# Tuning a minibinder against an SMI1/KNR4 family protein

The target is an SMI1/KNR4 family protein from Alphaproteobacteria.

Target sequence: MVLSRCMTNILNFKFEKTDEGAEAILPCVDGVGLDQLVAEFERTSGYNDPAGGYGGLIPSHYFFGPLPSYFLGQEEPVIGDEQGEIYVLSCECGEVGCWPLVAHVRLHEDKVVWDGFSQPHRPSRNYENFGPFVFERKQYEKAVEALVRYDDL

Starting binder: GIELQAKRVIKRLRKFAPEDEYEELVEIVERLGEKTEKKEGLEIIKELLPEAQKIYDKLKAEEDPDDEEEHRRIFELYALIRSVKVYIKYQ

In silico complex, binder last:
């Protein structure tokens, strides 16, 4: 019998300036940068061509839409036609199309889930064991609402 | 505002503009590089979208599944098209 602990993750964002002075928005899960988490997953999975190479999202370089609704999966999907597909990481070079990490955002009554991760430039990689990350919906919404100050308004 | 976003679009598209296979995009990029008023800039950006989409559709249909650099370039164009669509939506 497998006992399922009802554990939730905590989303927050780090805000960093690039060498050019642009703001980068880095998702952090339980206080750890998502770039570090996925790079470690990639290394341990044997995905070394390359592992890592990610950075935060840079709204001045790519218009995602209003950031709160973007992270709720309510904007145009970043791949395919399925609602909820978002970039969660960009390339460390600053251009999202160069080396992104994609997640699927699922909204539930009391939770938000990030799962279905993919690296579009490495479609053979299997990310089934990366995440899922499960957030309390109120905490998630509070975290992404704070991003409105980085919208290009 | 719109002028800054037009310059960002031009900068991104010049990555594709030197290629012979993107002649229509080159012409649009050159027009966007001229000094234009804000309302003309937005109209040129709106003209860009169907041409970029046409180029993407052709590249995707002819894509070599074994050419990773080609996959990257095509995906970068795909991502740019989405960014432009969303930018226009919020103008």
């Amino acid at each position: 019998m497998v006992l399922s602990r009802c554990m939730t993750n905590i989303l927050n964002f780090k805000f960093e300036k690039t060498d050019e002075g642009a703001e980068a928005i880095l998702p952090c899960v339980d206080g750890v940068g998502l770039d570090q988490l996925v790079a470690e997953f990639e290394r341990t999975s044997g995905y070394n061509d390359p592992a890592g190479g990610y950075g935060g999202l840079i709204p001045s370089h790519y218009f995602f839409g209003p950031l709160p609704s973007y992270f709720l999966g309510q904007e145009e999907p970043v791949i395919g036609d399925e609602q909820g597909e978002i970039y969660v990481l960009s390339c460390e070079c600053g251009e999202v199309g160069c080396w992104p990490l994609v997640a699927h955002v699922r909204l539930h009554e009391d939770k938000v889930v990030w799962d279905g991760f993919s690296q579009p430039h490495r479609p053979s990689r299997n990310y089934e064991n990366f995440g899922p990350f499960v957030f309390e919906r109120k905490q998630y919404e509070k975290a992404v609402e704070a991003l409105v100050r980085y919208d290009d308004l | 505002g719109i002028e800054l976003q037009a310059k960002r679009v031009i900068k991104r598209l010049r990555k594709f503009a030197p290629e012979d296979e993107y002649e229509e995009l080159v012409e649009i990029v050159e027009r966007l590089g001229e000094k234009t008023e804000k309302k003309e800039g937005l109209e040129i950006i709106k003209e860009l979208l169907p041409e970029a989409q046409k180029i993407y559709d052709k590249l995707k249909a002819e894509e070599d599944p074994d050419d990773e650099e080609e996959h990257r370039r095509i995906f970068e164009l795909y991502a740019l098209i989405r960014s432009v669509k969303v930018y226009i939506k919020y103008q």

All structures and effects on binding described here are computed, not measured.

## Around the target's Phe63

What happens with tyrosine in place of the binder's Leu80 and asparagine in place of Tyr90, both in helix 4? Leu80 has no steady contact with the target, while Tyr90 rests against target Phe63 and Pro66 and hydrogen-bonds to Glu75.

Result: The candidate outperforms the start in silico and becomes the baseline, the design on which candidates are built until one surpasses it. Asn90 keeps the contacts with target Pro66 and Glu75, and Tyr80 grazes target His61, Tyr62 and Phe63. In helix 1, Arg8 leaves target His61, but Val9 reaches target Phe63, and Lys15 and Phe16 reach target Glu95. That broader engagement may explain the gain, though neither mutation can be credited alone.

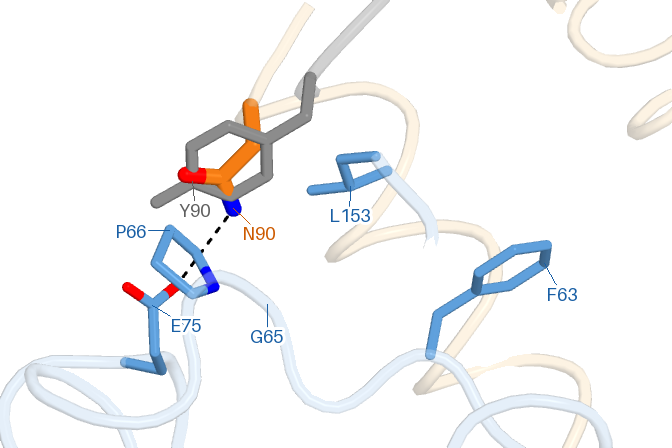
Asparagine (orange) in place of binder Tyr90 (gray), with target residues including Phe63, Pro66 and Glu75 in blue. Throughout, dashed lines are the polar contacts of just the one model drawn; the text goes by what most predictions agree on, which may be fewer bonds.

## Where helix 4 meets the target's Gly97 and His121

How does the binder fare with methionine in place of Gln5, glutamate in place of Arg72, phenylalanine in place of Ala79 and aspartate in place of Gln91? In helix 4, Arg72 hydrogen-bonds to the target's Cys98 backbone and touches His121, close to the like-charged Arg122, while Ala79 brushes target Tyr62, Tyr87 and Gly97. Gln5 in helix 1 skims target Phe63 and Asp152, and the terminal Gln91 has no steady partner.

Result: These mutations are expected to reduce affinity sharply. No reliable bound arrangement emerges, so contacts cannot tell us why.

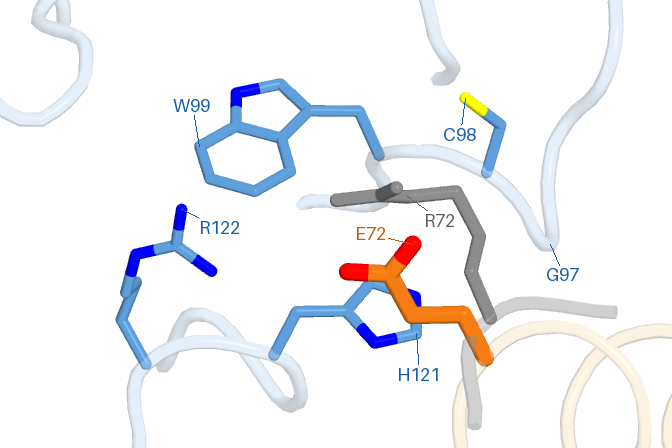
Glutamate in place of binder Arg72, with target Cys98, His121 and Arg122.

What about serine in place of Phe75 and tyrosine in place of Ser83, both in helix 4? Phe75 nestles among target Ile79, Gly97, Pro120 and His121. Ser83 lies against target Tyr62 and Phe63, hydrogen-bonding to the latter's backbone.

Result: This pair underperforms the baseline by far in silico, and the binder cannot be placed with confidence. Serine may leave a largely nonpolar patch uncovered, and tyrosine may crowd a tight spot.

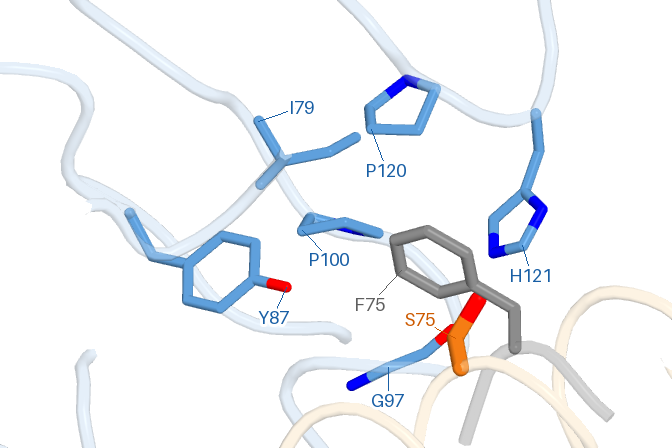
Serine in place of binder Phe75, overlaid on the baseline's pose, with target Ile79, Gly97, Pro120 and His121.

What follows from histidine in place of Arg12, glutamate in place of Arg72, methionine in place of Phe75 and phenylalanine in place of the binder's Tyr87? Arg12, in helix 1, bonds to the target's His61 backbone and forms a salt bridge with Glu95. Arg72 and Phe75 both meet target His121, and binder Tyr87 touches target Phe63 and Leu153.

Result: Affinity is expected to fall. The binder shifts, His12 loses steady contact, and Met75 only brushes target Pro120 and His121, while Phe87 stays against target Phe63. Glu72 gains a salt bridge to target Arg122 but lacks arginine's backbone bond. Matching that charge apparently cannot offset the losses.

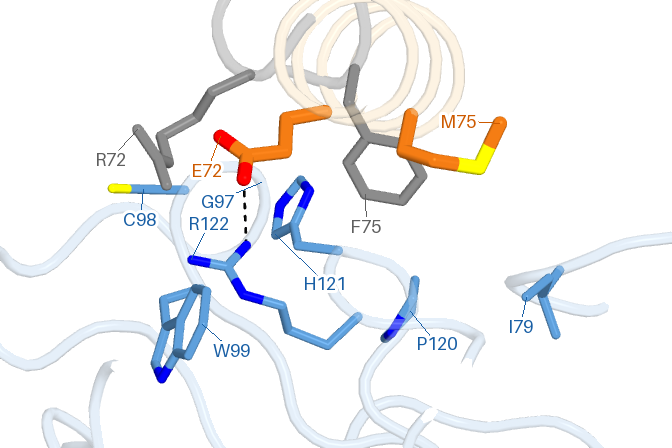
Glutamate in place of binder Arg72 and methionine in place of Phe75, with target Cys98, Pro120, His121 and Arg122.

What comes of tyrosine in place of Glu68 and threonine in place of Val84, both in helix 4? Glu68 forms a salt bridge with target Arg122, and Val84 touches target Phe63.

Result: Predicted affinity is about unchanged, so the baseline stays. Tyr68 lies against target Arg122, and Thr84 has no steady contact. Binder Gln5 gains contacts with target His61 through Phe63 as Val9 and Arg12 lose theirs there, so the changes may cancel.

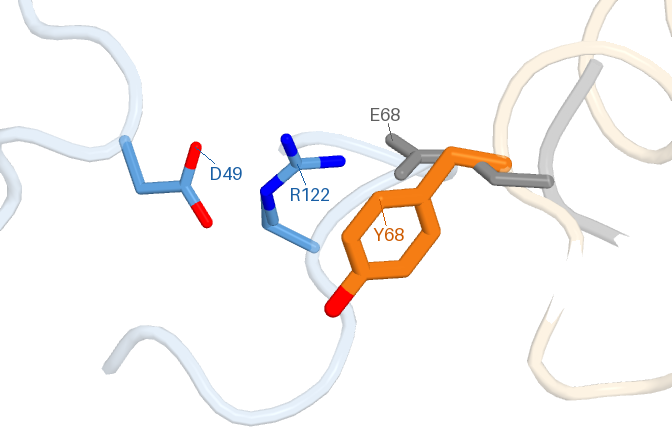
Tyrosine in place of binder Glu68, with target Asp49 and Arg122.

## The middle of helix 4 and the neighboring helix 1

How does the design respond to tyrosine in place of Lys15, isoleucine in place of Phe16, tyrosine in place of Phe75 and glycine in place of Ala79? Lys15 and Phe16 meet target Glu95, the lysine through a salt bridge. Phe75 covers the patch around target Pro120, and Ala79 lightly contacts target Tyr62, Tyr87 and Gly97.

Result: In silico, the candidate underperforms badly. The binder shifts, and neither new helix 1 residue holds the target. Tyr75 keeps target Ile79 and Pro120 but loses Gly97 and His121. Together these losses probably outweigh a new bond from the Gly79 backbone to target Tyr62.

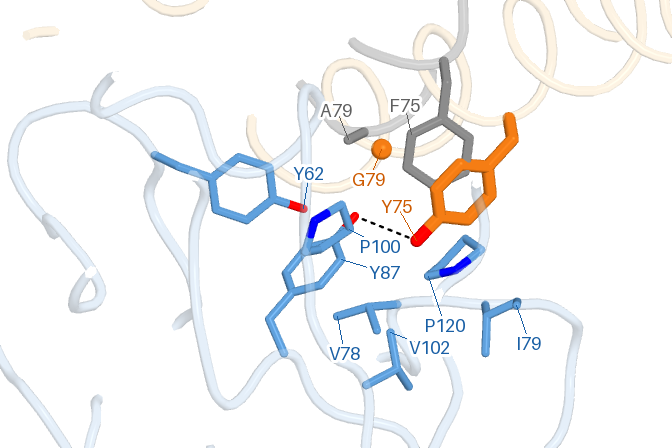
Tyrosine in place of binder Phe75 and glycine in place of Ala79, with target Tyr62, Ile79, Tyr87 and Pro120.

What if the binder has alanine in place of Val9 and leucine in place of Ala79? Val9 sits against target Phe63, while Ala79 just reaches target Tyr62, Tyr87 and Gly97.

Result: A large reduction in affinity is expected. Ala9 loses its contact, Leu79 presses on target Tyr87, and binder Arg82 loses its bond to target Val78. Lost nonpolar contact at position 9, extra bulk at 79, or both could be responsible.

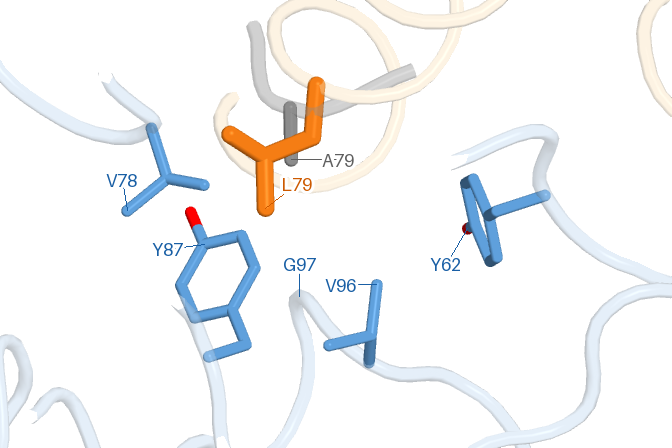
Leucine in place of binder Ala79, with target Tyr62, Val78, Tyr87 and Gly97.

What is the effect of phenylalanine in place of the binder's Glu76 and methionine in place of Arg82? Glu76 lies against target Gly97 and Cys98, and Arg82 hydrogen-bonds to the target backbone at Pro77, Val78 and Gly80.

Result: The candidate underperforms in silico. Phe76 touches target Glu95 and Gly97, while Met82 merely skims target Tyr62, Glu76 and Pro77. Methionine's side chain cannot donate hydrogen bonds to backbone carbonyls as arginine's can, which likely contributes.

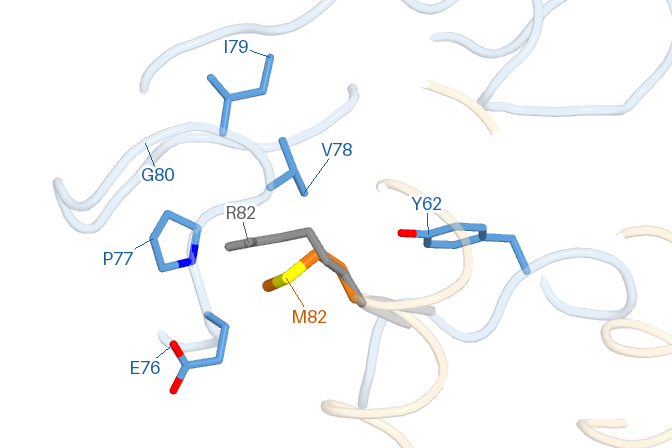
Methionine in place of binder Arg82, with target Tyr62 and the loop from Glu76 to Gly80.

And with glutamate in place of Arg82 and alanine in place of Ser83? Both original side chains bond to the target backbone, Arg82 around Val78 and Ser83 at Phe63.

Result: The mutations are expected to reduce affinity greatly. The binder adopts a different pose, with Glu82 lacking a steady partner and Ala83 against target Phe63 and Pro66. Neither side chain can donate a hydrogen bond, which suggests that the original bonds help position the helix.

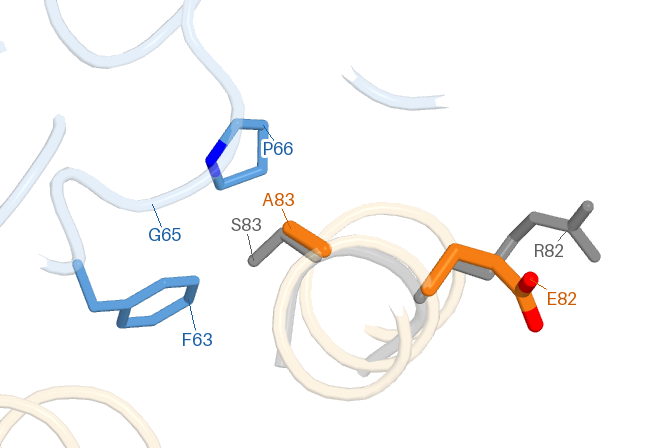
Alanine in place of binder Ser83 and glutamate in place of Arg82, with the baseline overlaid on the new pose beside target Phe63, Gly65 and Pro66.

What happens with lysine in place of Gln5, lysine in place of Arg72, glutamine in place of Glu76 and tyrosine in place of Ala79? Binder Arg72 and Glu76 both contact target Cys98. Gln5 grazes target Phe63 and Asp152, and Ala79 sits near target Tyr62 and Tyr87.

Result: This candidate underperforms by a wide margin in silico. Lys5 skims the target's C-terminus, and Gln76 keeps glutamate's contacts. Lys72 touches target Trp99 and His121 without the backbone bond. Tyr79 meets target Tyr62, Phe64, Tyr87 and Val96, yet binder Arg82 loses its bond to target Val78, as it does alongside Leu79. The added contacts may reflect crowding more than fit.

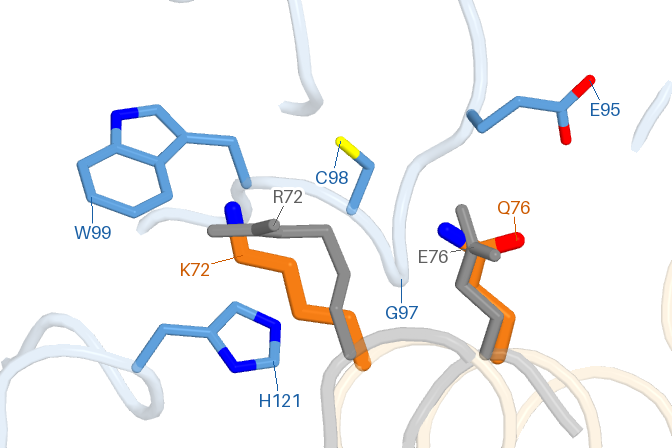
Lysine in place of binder Arg72 and glutamine in place of Glu76, with target Gly97, Cys98, Trp99 and His121.

## Along the target's backbone at His61, Phe63 and Cys98

How do phenylalanine in place of Arg12 and alanine in place of Arg72 compare with the baseline? Arg12 engages the target's His61 backbone and Glu95, and Arg72 its Cys98 backbone and His121.

Result: Reduced affinity is expected. Phe12 touches target Glu95 but cannot pair with its charge, and Ala72 hardly reaches target Gly97 and His121. The salt bridges from binder Lys15 and Glu68 also disappear, so a thinner polar network is a plausible cause.

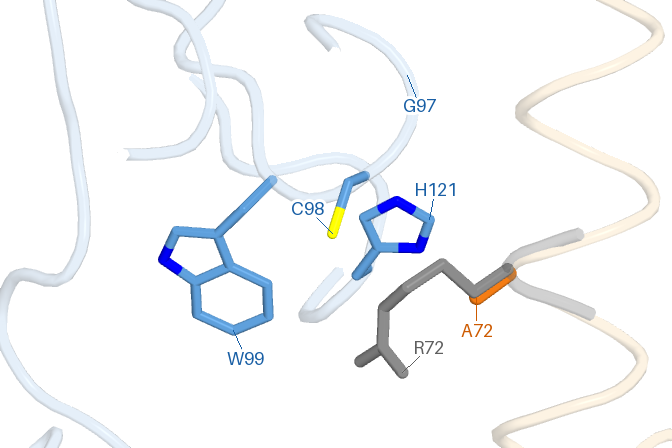
Alanine in place of binder Arg72, with target Gly97, Cys98, Trp99 and His121.

What about asparagine in place of Arg12, glycine in place of Ala79, glutamine in place of Ser83 and glutamate in place of Val86? Arg12 and Ser83 bond to the target backbone at His61 and Phe63. Ala79 brushes target Tyr62, and Val86 skims target Phe63 through Gly65, Glu75 and Glu76.

Result: The design underperforms severely in silico and yields no trustworthy pose. Lost backbone bonds and a negative charge beside two target glutamates are possible causes, but no contacts confirm either.

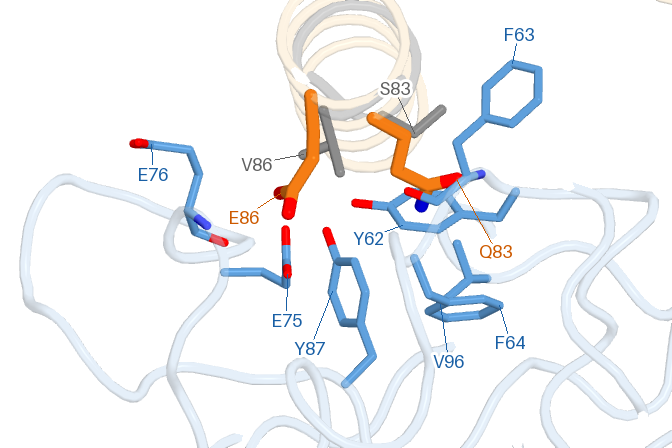
Glutamine in place of binder Ser83 and glutamate in place of Val86, overlaid on the baseline's pose, with target Tyr62, Phe63, Glu75 and Glu76.

What does alanine in place of Ser83 do when paired with threonine in place of Gln91? Ser83 touches target Tyr62 and bonds to the Phe63 backbone, whereas Gln91 has no steady contact.

Result: The pair is expected to reduce affinity. Ala83 keeps only target Tyr62, and Thr91 stays off the interface. The missing serine hydroxyl is the likelier cause, although contacts elsewhere also rearrange.

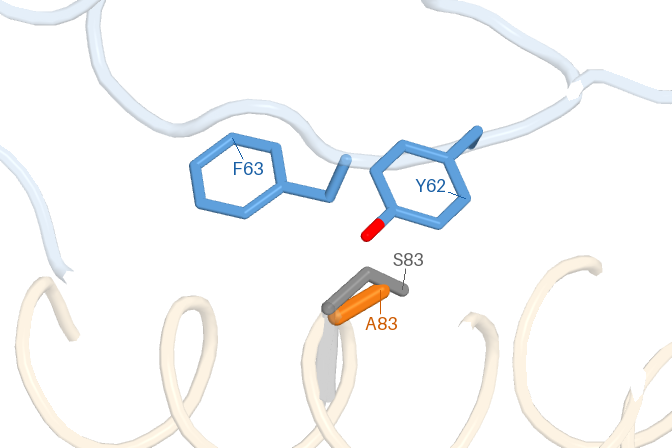
Alanine in place of binder Ser83, with target Tyr62 and Phe63.

What comes of glutamine in place of both Glu3 and Glu23, proline in place of Glu34 and asparagine in place of Glu76? The first three, in helix 1, helix 2 and a loop, have no steady target contact. Binder Glu76 rests against target Gly97 and Cys98.

Result: The mutations are expected to enhance affinity, and all four enter the baseline. Asn76 hydrogen-bonds to the target backbone at Gly97 and Cys98, while the other three remain off the interface. Binder Arg72 gives up its bond to target Cys98, and Arg8 gains one to target Leu153. A short amide that both donates and accepts hydrogen bonds plausibly suits this backbone, though the distant mutations may also contribute.

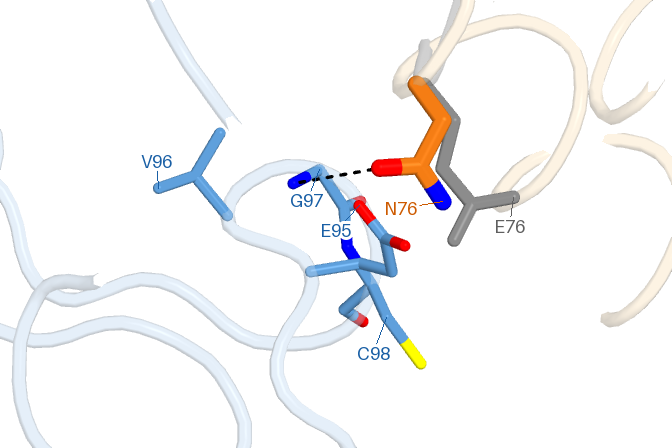
Asparagine in place of binder Glu76, with target Glu95, Val96, Gly97 and Cys98.

How does this baseline respond to glycine in place of Arg12 and glutamate in place of Asn76? Arg12 holds target His61 and Glu95, and Asn76 bonds to target Gly97 and Cys98.

Result: In silico the candidate underperforms, and neither mutation is kept. Gly12 has no steady contact, and Glu76 touches target Gly97 and Cys98 without hydrogen bonds. Binder Arg8 pairs with target Glu95 and Arg72 regains its backbone bond, but these apparently fall short of replacing what is lost.

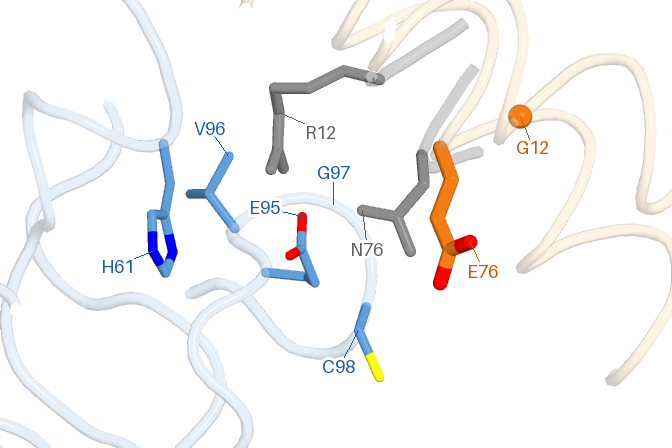
Glutamate in place of binder Asn76 and glycine in place of Arg12, with target His61, Glu95, Gly97 and Cys98.

## The whole interface

The best design carries Gln3, Gln23, Pro34, Asn76, Tyr80 and Asn90, and it far outperforms the start in silico.

Final binder: GIQLQAKRVIKRLRKFAPEDEYQELVEIVERLGPKTEKKEGLEIIKELLPEAQKIYDKLKAEEDPDDEEEHRRIFNLYAYIRSVKVYIKNQ

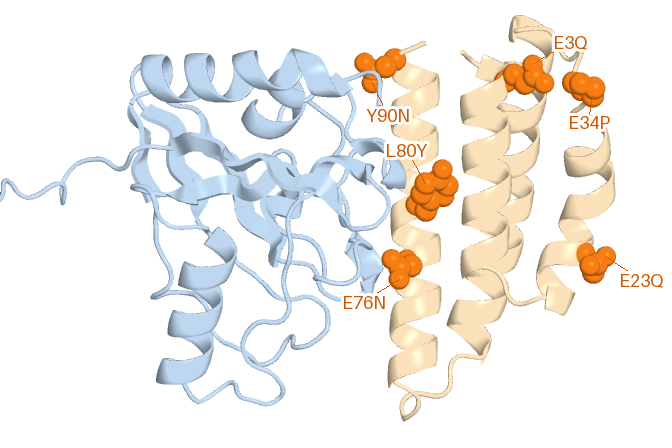
The final complex, with the target pale blue, the binder pale orange and side chains that differ from the start as orange spheres.

The predictions favor a binder that hydrogen-bonds to the target's backbone: Arg12 to target His61, Asn76 to target Gly97 and Cys98, Arg82 to target Pro77, Val78 and Gly80, and the small Ser83 to target Phe63. They also favor keeping Phe75 on the patch around target Ile79 and Pro120, and the long Arg72 along target Cys98, Trp99 and His121.

Around this core, binder Val9, Tyr80, Val84 and Tyr87 give target Phe63 nonpolar and aromatic neighbors, Arg12 and Lys15 supply positive charge to target Glu95, and Asn90 bonds to target Glu75. Positions 68 and 84 appear to tolerate some change.

The predictions argue against removing the backbone-bonding side chains or replacing Arg72 or Phe75. Alanine also looks safest at binder position 79, since every candidate with glycine or a bulky residue there fares far worse in silico. Because the mutations always come in groups, each of these single-position preferences remains an inference.